The site on this target, an SCP2 sterol-binding domain-containing protein from a Candidatus Helarchaeota archaeon, poses a mixed chemical problem. Its strands and loops place nonpolar side chains among acidic and basic ones, so an antibody must cover the former while accommodating charges of both signs. All structures here are models, and every stated change in binding comes from a calculated score for the interface, not from measurement.

Target: MDEIKGLVDRIYTDSNLKAEVASWIDKYDGKIIEFQIGESSISVILTKERWKLIEDSYPSPDVTFISSKEVFTDLIKGSLKISQGLKGEKLQVYGNFHDLKEFFEIIKKGR

Starting antibody Fv: VH: QVQLVQSGAEVKKPGSSVKVSCKASGGSFTSRFNFVSWVRQAPGQGLEWMGGIRPSDGSANYAQKFQGRVTITADESTSTAYMELSSLRSEDTAVYYCARQDLLIGADVWGQGTTVTVSS VL: DIQMTQSPSSVSTSVGDRVTITCRASQDIRIWVAWYQQKPGKAPKLLIYDAKTLKSGVPSRFSGSGSGTDFTLTISTLQPEDFATYYCQQDTKRVYTFGGGTKVDIK

Co-folded model of the target and the binder:
Amino acid sequence: MDEIKGLVDRIYTDSNLKAEVASWIDKYDGKIIEFQIGESSISVILTKERWKLIEDSYPSPDVTFISSKEVFTDLIKGSLKISQGLKGEKLQVYGNFHDLKEFFEIIKKGR
Amino acid sequence: QVQLVQSGAEVKKPGSSVKVSCKASGGSFTSRFNFVSWVRQAPGQGLEWMGGIRPSDGSANYAQKFQGRVTITADESTSTAYMELSSLRSEDTAVYYCARQDLLIGADVWGQGTTVTVSS
Amino acid sequence: DIQMTQSPSSVSTSVGDRVTITCRASQDIRIWVAWYQQKPGKAPKLLIYDAKTLKSGVPSRFSGSGSGTDFTLTISTLQPEDFATYYCQQDTKRVYTFGGGTKVDIK
Repeated sequence: MDEIKGLVDRIYTDSNLKAEVASWIDKYDGKIIEFQIGESSISVILTKERWKLIEDSYPSPDVTFISSKEVFTDLIKGSLKISQGLKGEKLQVYGNFHDLKEFFEIIKKGR
Repeated sequence: QVQLVQSGAEVKKPGSSVKVSCKASGGSFTSRFNFVSWVRQAPGQGLEWMGGIRPSDGSANYAQKFQGRVTITADESTSTAYMELSSLRSEDTAVYYCARQDLLIGADVWGQGTTVTVSS
Repeated sequence: DIQMTQSPSSVSTSVGDRVTITCRASQDIRIWVAWYQQKPGKAPKLLIYDAKTLKSGVPSRFSGSGSGTDFTLTISTLQPEDFATYYCQQDTKRVYTFGGGTKVDIK
């Protein structure tokens, strides 16, 4: 999904956002973010210096987002707030609270 | 430096199975971004990716061509991965490599290869 | 599974020549391709990942380019040690398929 790729590219182009990602993952090799888009999945691997795409699910993601392509597009454009997606059951999320909080803040700033 | 050491050459009859081992020394398979790929090469032919496993959790994935005939396992405590190919045919005669595949960099550490010969 | 189609299958060439090898993916793989060199009787050696990033220790005469479905490995000035077979590999979909290979031989 090109919107997800575009968001991640912007995060790594902005030196402040890239530094926030690096701080978040400092103790780890990286973070694995899974997007389940309808019946398909992609996994985005975030490291301190760059990102990579796996056009598949990958075991044990740190954060998982489950929604439709349309909802993800609206969230990334900012026309749907993350809180509204969660409240309306349009967006499901899994992951520990710290990882979810860190990634949500990075998404908001990268819009 | 990490080295991958594979078990020795095998001569097998059609219809049997072979199990090749791949042991890491000077390192381990502890990163969740590393997995062990198995790649074969028949005489005079190209490289053929067979499957791979993430040793830390045993998650395996296989090329469609080998689905049902290949089983890949790992023992994280001994830093060893295994590939078992069943119902062997003469077409399975090949060199079988293991490689540490890094999801970010690719397969940068390879075993020496194990020659498997299938003949009657 | 993603199919990777390499061309040419072989090339006869001389030391000092520029060699270009192409690889086509059956679907858009953005930049997620690696290139390997293999000499007879030896395991493959990683040269390039992410389409154009040289692995540490790889000579600068090797370069990679492309995105989407079409990728190129170039050897700008072929050296005697570069006679080998070269493979591309996609590494974005978990069945990590290789191209068919390109054998670079002395003319």

Numbering is sequential along each chain. Antibody residues are marked HC (heavy chain) or LC (light chain), and unmarked residues belong to the target. Each round mutates the reference, the best design up to that point.

## Round 1: HC 31 and LC 30

With HC S31R + LC R30Y, predicted affinity is higher, and this design becomes the reference. In CDR-H1, arginine turns a hydrogen bond to Asp29 into a salt bridge. In CDR-L1, tyrosine gives up a salt bridge to Asp9 but still rests against Trp51, a suitable partner for an aromatic ring. Either mutation could account for the gain.

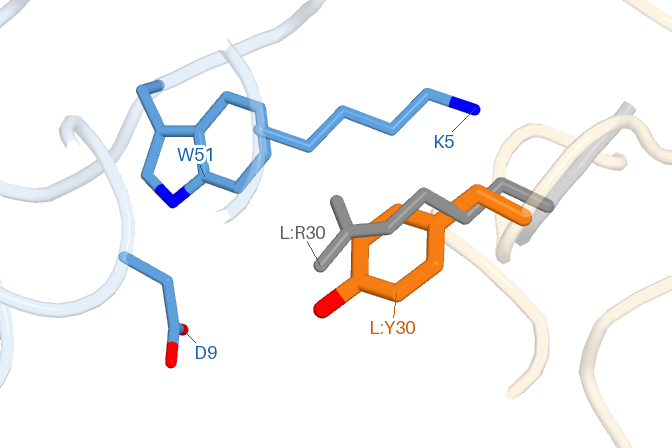
LC R30Y near Lys5, Asp9 and Trp51; in all close-ups the old side chain is gray, the new one orange and the target blue. These views use one predicted model apiece and draw its polar contacts as dashes; the discussion ignores those that don't recur across predictions.

## Round 2: HC 33 and HC 104

HC F33T + HC L104T is predicted to bind worse. HC Phe33 covers Asp29, Gly30, Ile32 and Ile45, whereas threonine only grazes the target. In CDR-H3, HC Thr104 still packs against Ile45 and its neighbours but lacks the leucine's backbone hydrogen bond to Arg50. Two small polar residues probably cover this partly nonpolar patch less well.

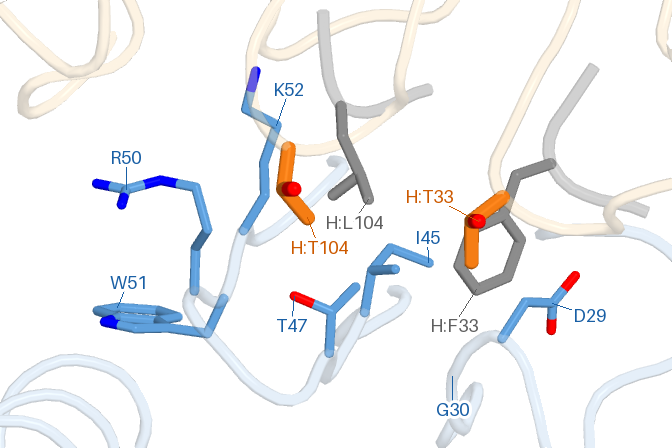
HC F33T + HC L104T, with target residues including Asp29, Ile45 and Arg50.

## Round 3: HC 32 and HC 103

Computed binding goes down sharply with HC R32M + HC L103P, and the complex cannot be modelled reliably. In the reference, HC Arg32 pairs with Asp62 and hydrogen-bonds to the Ser60 backbone. HC Leu103 lies against Ile45, Ile54 and Tyr58, with a backbone hydrogen bond to Lys52. Methionine has no charge and proline no amide hydrogen, so either could be disruptive.

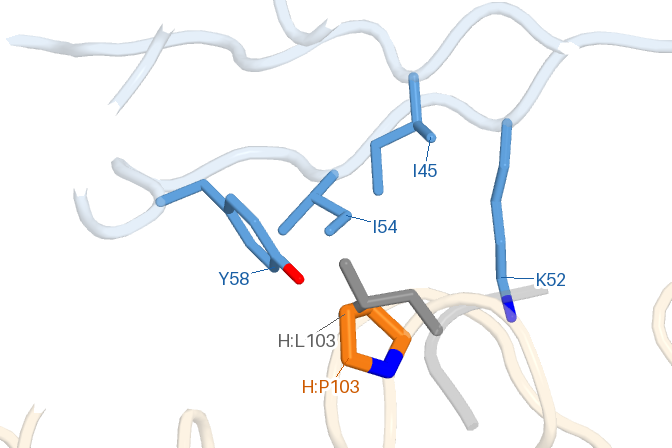
HC L103P beside Ile45, Lys52, Ile54 and Tyr58.

## Round 4: HC 32 and HC 57

HC R32S + HC D57S is far inferior by the score, again with an uncertain binding geometry. HC Asp57, in CDR-H2, only brushes Pro59 and Ser60 in the reference. Suspicion therefore falls on losing the arginine, whose charge and reach serine cannot supply.

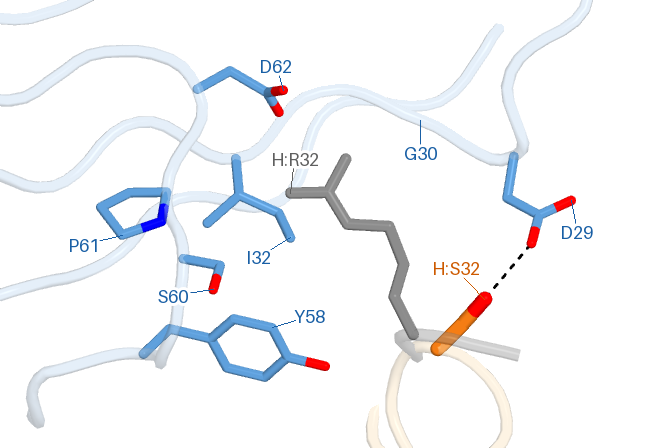
HC R32S with Ile32, Tyr58, Ser60, Asp62 and nearby target residues.

## Round 5: LC 92

LC T92D lowers predicted affinity. The threonine, in CDR-L3, hydrogen-bonds to the Leu53 backbone and makes a backbone-to-backbone bond with Glu55. Aspartate keeps neither, and LC Arg94 loses its contact with Ile54. A carboxylate is plausibly unwelcome beside nonpolar Ile54 and acidic Glu55, even though LC Lys93 gains a salt bridge to the latter.

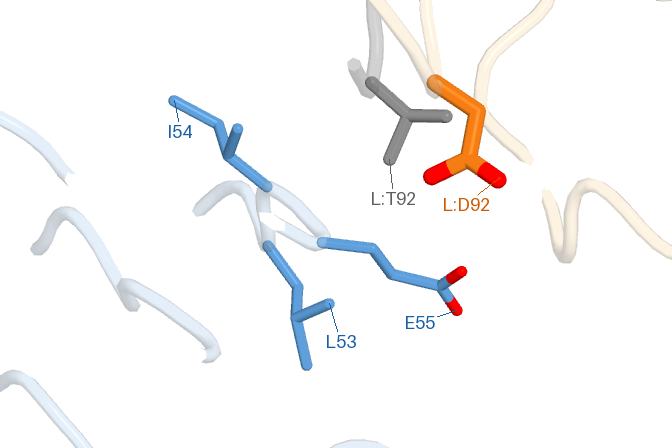
LC T92D next to Leu53, Ile54 and Glu55.

## Round 6: HC 57 and LC 30

The pair HC D57T + LC Y30H is predicted to bind worse. Threonine gains packing against Pro59, but the smaller histidine ring contacts Lys5 in place of Trp51. HC Arg54 also loses its hydrogen bond to the Pro59 backbone. Leaving Trp51 may contribute to the decline, although the two mutations are not separated.

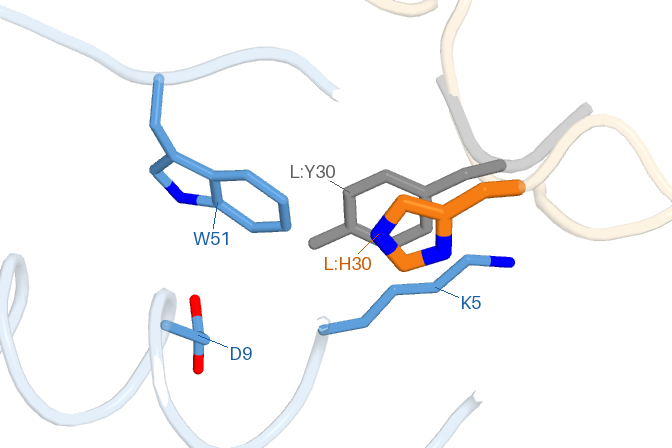
LC Y30H with Lys5, Asp9 and Trp51.

## Round 7: HC 32

Computed binding goes down with HC R32K. Lysine preserves the Asp62 salt bridge, the packing on Ile32 and the backbone bond to Tyr58, but its side chain bonds to the backbone of Gly30 instead of Ser60. Positive charge alone thus seems insufficient. Arginine's broad guanidinium group, with its several hydrogen-bond donors, probably fits these loops better.

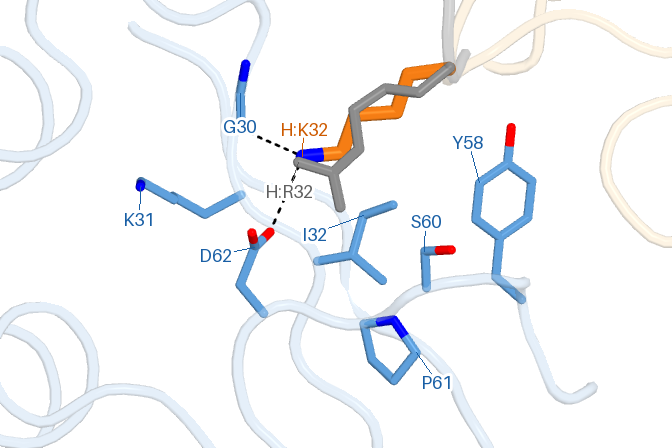
HC R32K among target residues including Gly30, Ile32, Ser60 and Asp62.

## Round 8: HC 32 and HC 104

HC R32A + HC L104F is inferior by the score. Alanine touches only Asp29, abandoning all the arginine's polar contacts. Phenylalanine reaches Trp51 but loses Ile45 and the backbone bond to Arg50. New contacts from HC Phe33 and HC Phe35 to Tyr58 evidently do not compensate.

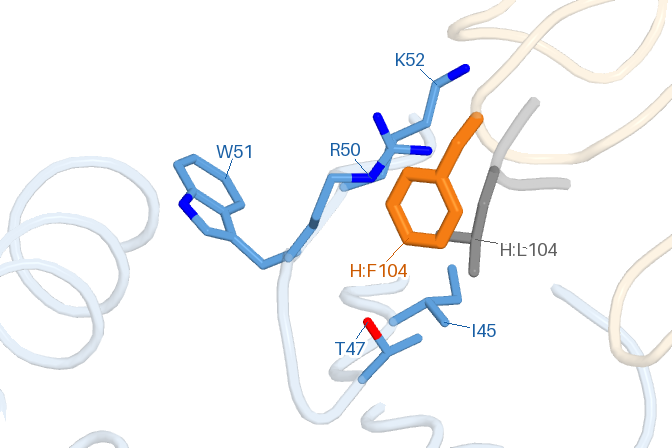
HC L104F with Ile45, Thr47, Arg50, Trp51 and Lys52.

## Round 9: HC 54 and LC 92

Predicted affinity is much higher with HC R54H + LC T92L, which becomes the reference. In CDR-H2, histidine trades the arginine's hydrogen bonds to Pro59 and Ser60 for one to Tyr58, while still packing on Tyr58 and Pro59. Leucine loses the bond to Leu53 but keeps the backbone pairing with Glu55 and lies against that residue. Closer packing may outweigh the lost polar contacts, though neither mutation can be credited alone.

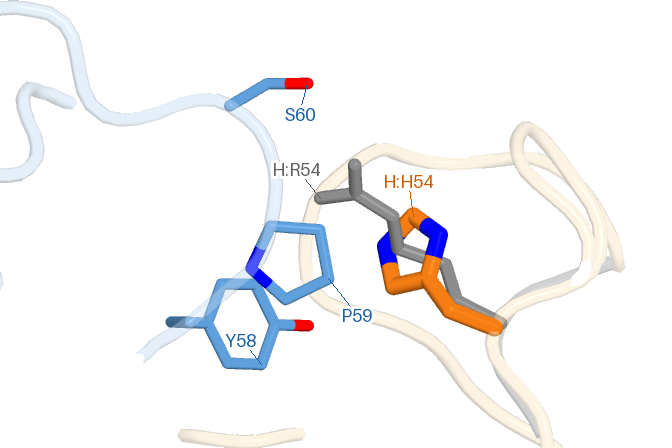
HC R54H beside Tyr58, Pro59 and Ser60.

## Round 10: HC 35

HC F35N is superior by the score and is carried forward. The phenylalanine, in CDR-H1, hardly reaches Tyr58, whereas asparagine hydrogen-bonds to it. A compact amide appears to serve this position better than a bulky ring making little contact.

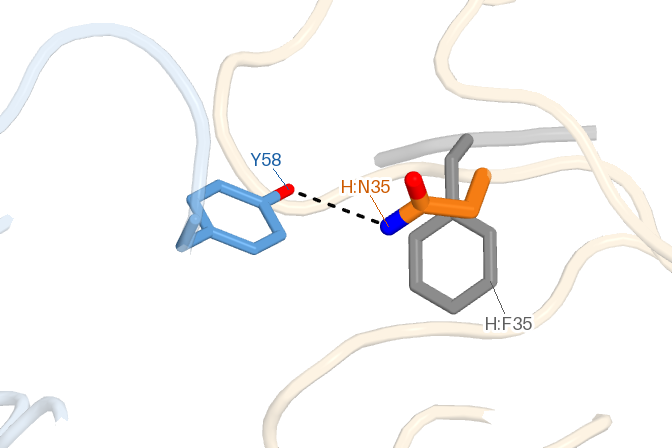
HC F35N next to Tyr58.

## Round 11: HC 32 and LC 92

With HC R32P + LC L92R, computed binding goes down steeply. Proline makes only glancing contact and forfeits the bonds to Gly30, Tyr58, Ser60 and Asp62. LC Arg92 gains a salt bridge to Glu55 but lacks the packing on Ile54 that leucine has in the current reference. Earlier rounds suggest that losing HC Arg32 explains at least part of the fall.

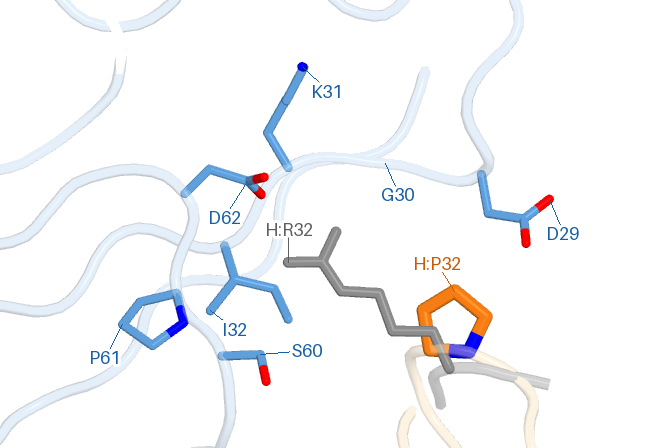
HC R32P with target residues including Gly30, Ile32, Ser60 and Asp62.

## Round 12: LC 50 and LC 92

LC D50R + LC L92M is predicted to bind far worse. In CDR-L2, a salt bridge to Arg50 gives way to two positive charges close together, and HC Leu104 loses its backbone bond to that same target residue. Methionine sits loosely against the target, without the Glu55 backbone pairing. Both repulsion and poorer fit are plausible causes.

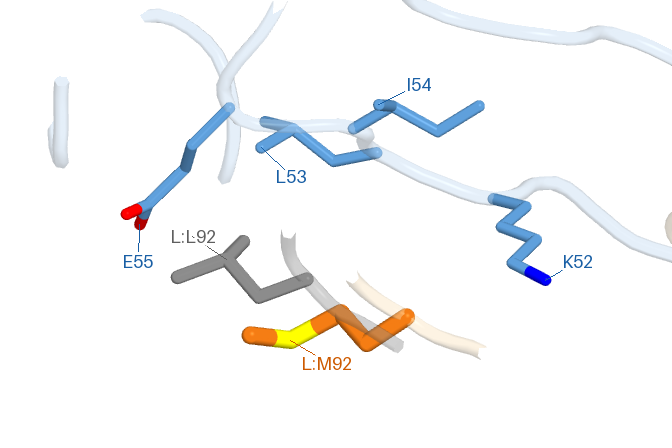
LC L92M near Lys52, Leu53, Ile54 and Glu55.

## Round 13: LC 91

LC D91S leaves predicted affinity essentially unchanged, and the reference stays. A hydrogen bond replaces the salt bridge to Lys52, suggesting that a neutral polar partner suffices. The bond from HC Asn35 to Tyr58 also disappears, so it may not fully explain the gain in round 10.

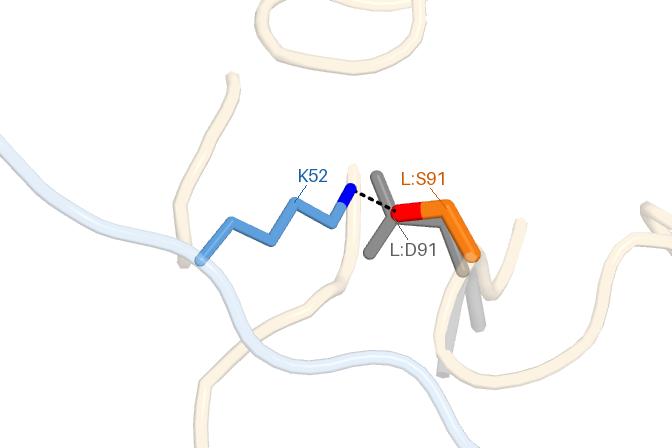
LC D91S beside Lys52.

## Round 14: LC 93

By the score, LC K93R is about level with the reference and is not adopted. Both side chains lie against Glu55, and arginine adds a salt bridge. The contacts do not show why this brings no clear benefit.

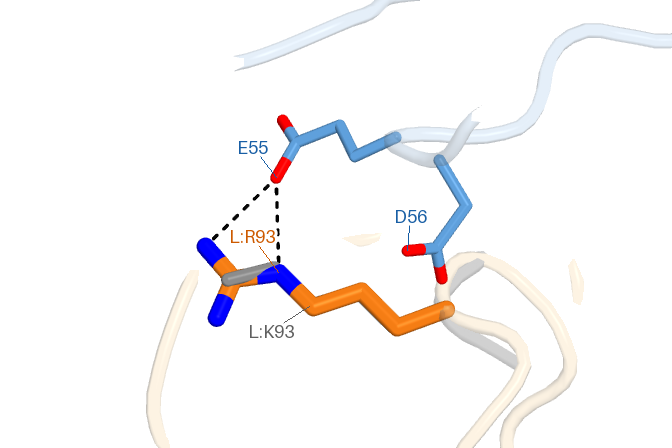
LC K93R with Glu55 and Asp56.

## Round 15: HC 104 and LC 92

Predicted affinity is lower with HC L104F + LC L92G. Phenylalanine touches more of the target but again lacks the backbone bond to Arg50. Glycine keeps the Glu55 backbone pairing, yet has no side chain to cover Ile54 and Glu55. HC Arg32 and HC Asn35 also lose their bonds to Tyr58, so the cost may be spread across the interface.

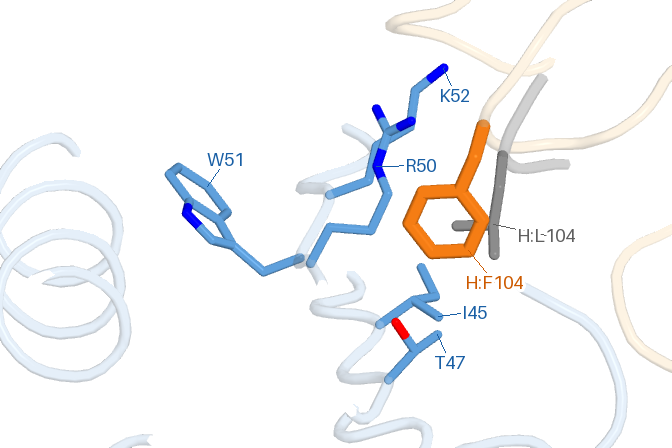
HC L104F among Ile45, Thr47, Arg50, Trp51 and Lys52.

## What the predictions favor

The best design is the reference from round 10, carrying HC S31R + HC F35N + HC R54H + LC R30Y + LC T92L. Its interface is modelled with confidence, and it is predicted to bind far better than the starting antibody.

Final design: VH: QVQLVQSGAEVKKPGSSVKVSCKASGGSFTRRFNNVSWVRQAPGQGLEWMGGIHPSDGSANYAQKFQGRVTITADESTSTAYMELSSLRSEDTAVYYCARQDLLIGADVWGQGTTVTVSS VL: DIQMTQSPSSVSTSVGDRVTITCRASQDIYIWVAWYQQKPGKAPKLLIYDAKTLKSGVPSRFSGSGSGTDFTLTISTLQPEDFATYYCQQDLKRVYTFGGGTKVDIK

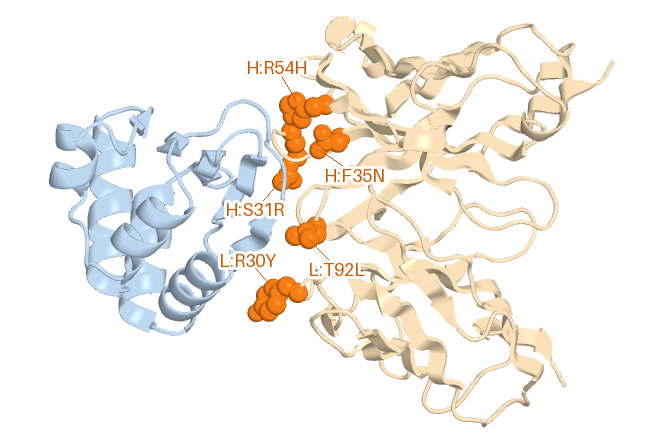
The final complex, with the target pale blue, the antibody pale orange and side chains that differ from the start as orange spheres.

The predictions favor arginine at HC 32, linking Asp62 with the backbones of Gly30 and Ser60. Every design replacing it scores lower, even with lysine alone. Around Tyr58 and Pro59 they favor compact polar residues, asparagine at HC 35 and histidine at HC 54. The role of HC Arg31 is less certain, since its salt bridge is absent from the final model.

The nonpolar surface of Ile32, Ile45 and Ile54 appears best covered by HC Phe33 and leucines at HC 103, HC 104 and LC 92, while LC Tyr30 meets Trp51. These preferences rest on paired mutations and are correspondingly tentative. An acid at LC 50 complements Arg50, whereas LC 91 accepts aspartate or serine and LC 93 lysine or arginine.

The predictions argue against an acid at LC 92, a positive charge facing Arg50, and mutations that sacrifice backbone hydrogen bonds to Arg50 or Glu55. An added salt bridge or a larger ring does not by itself ensure higher predicted affinity.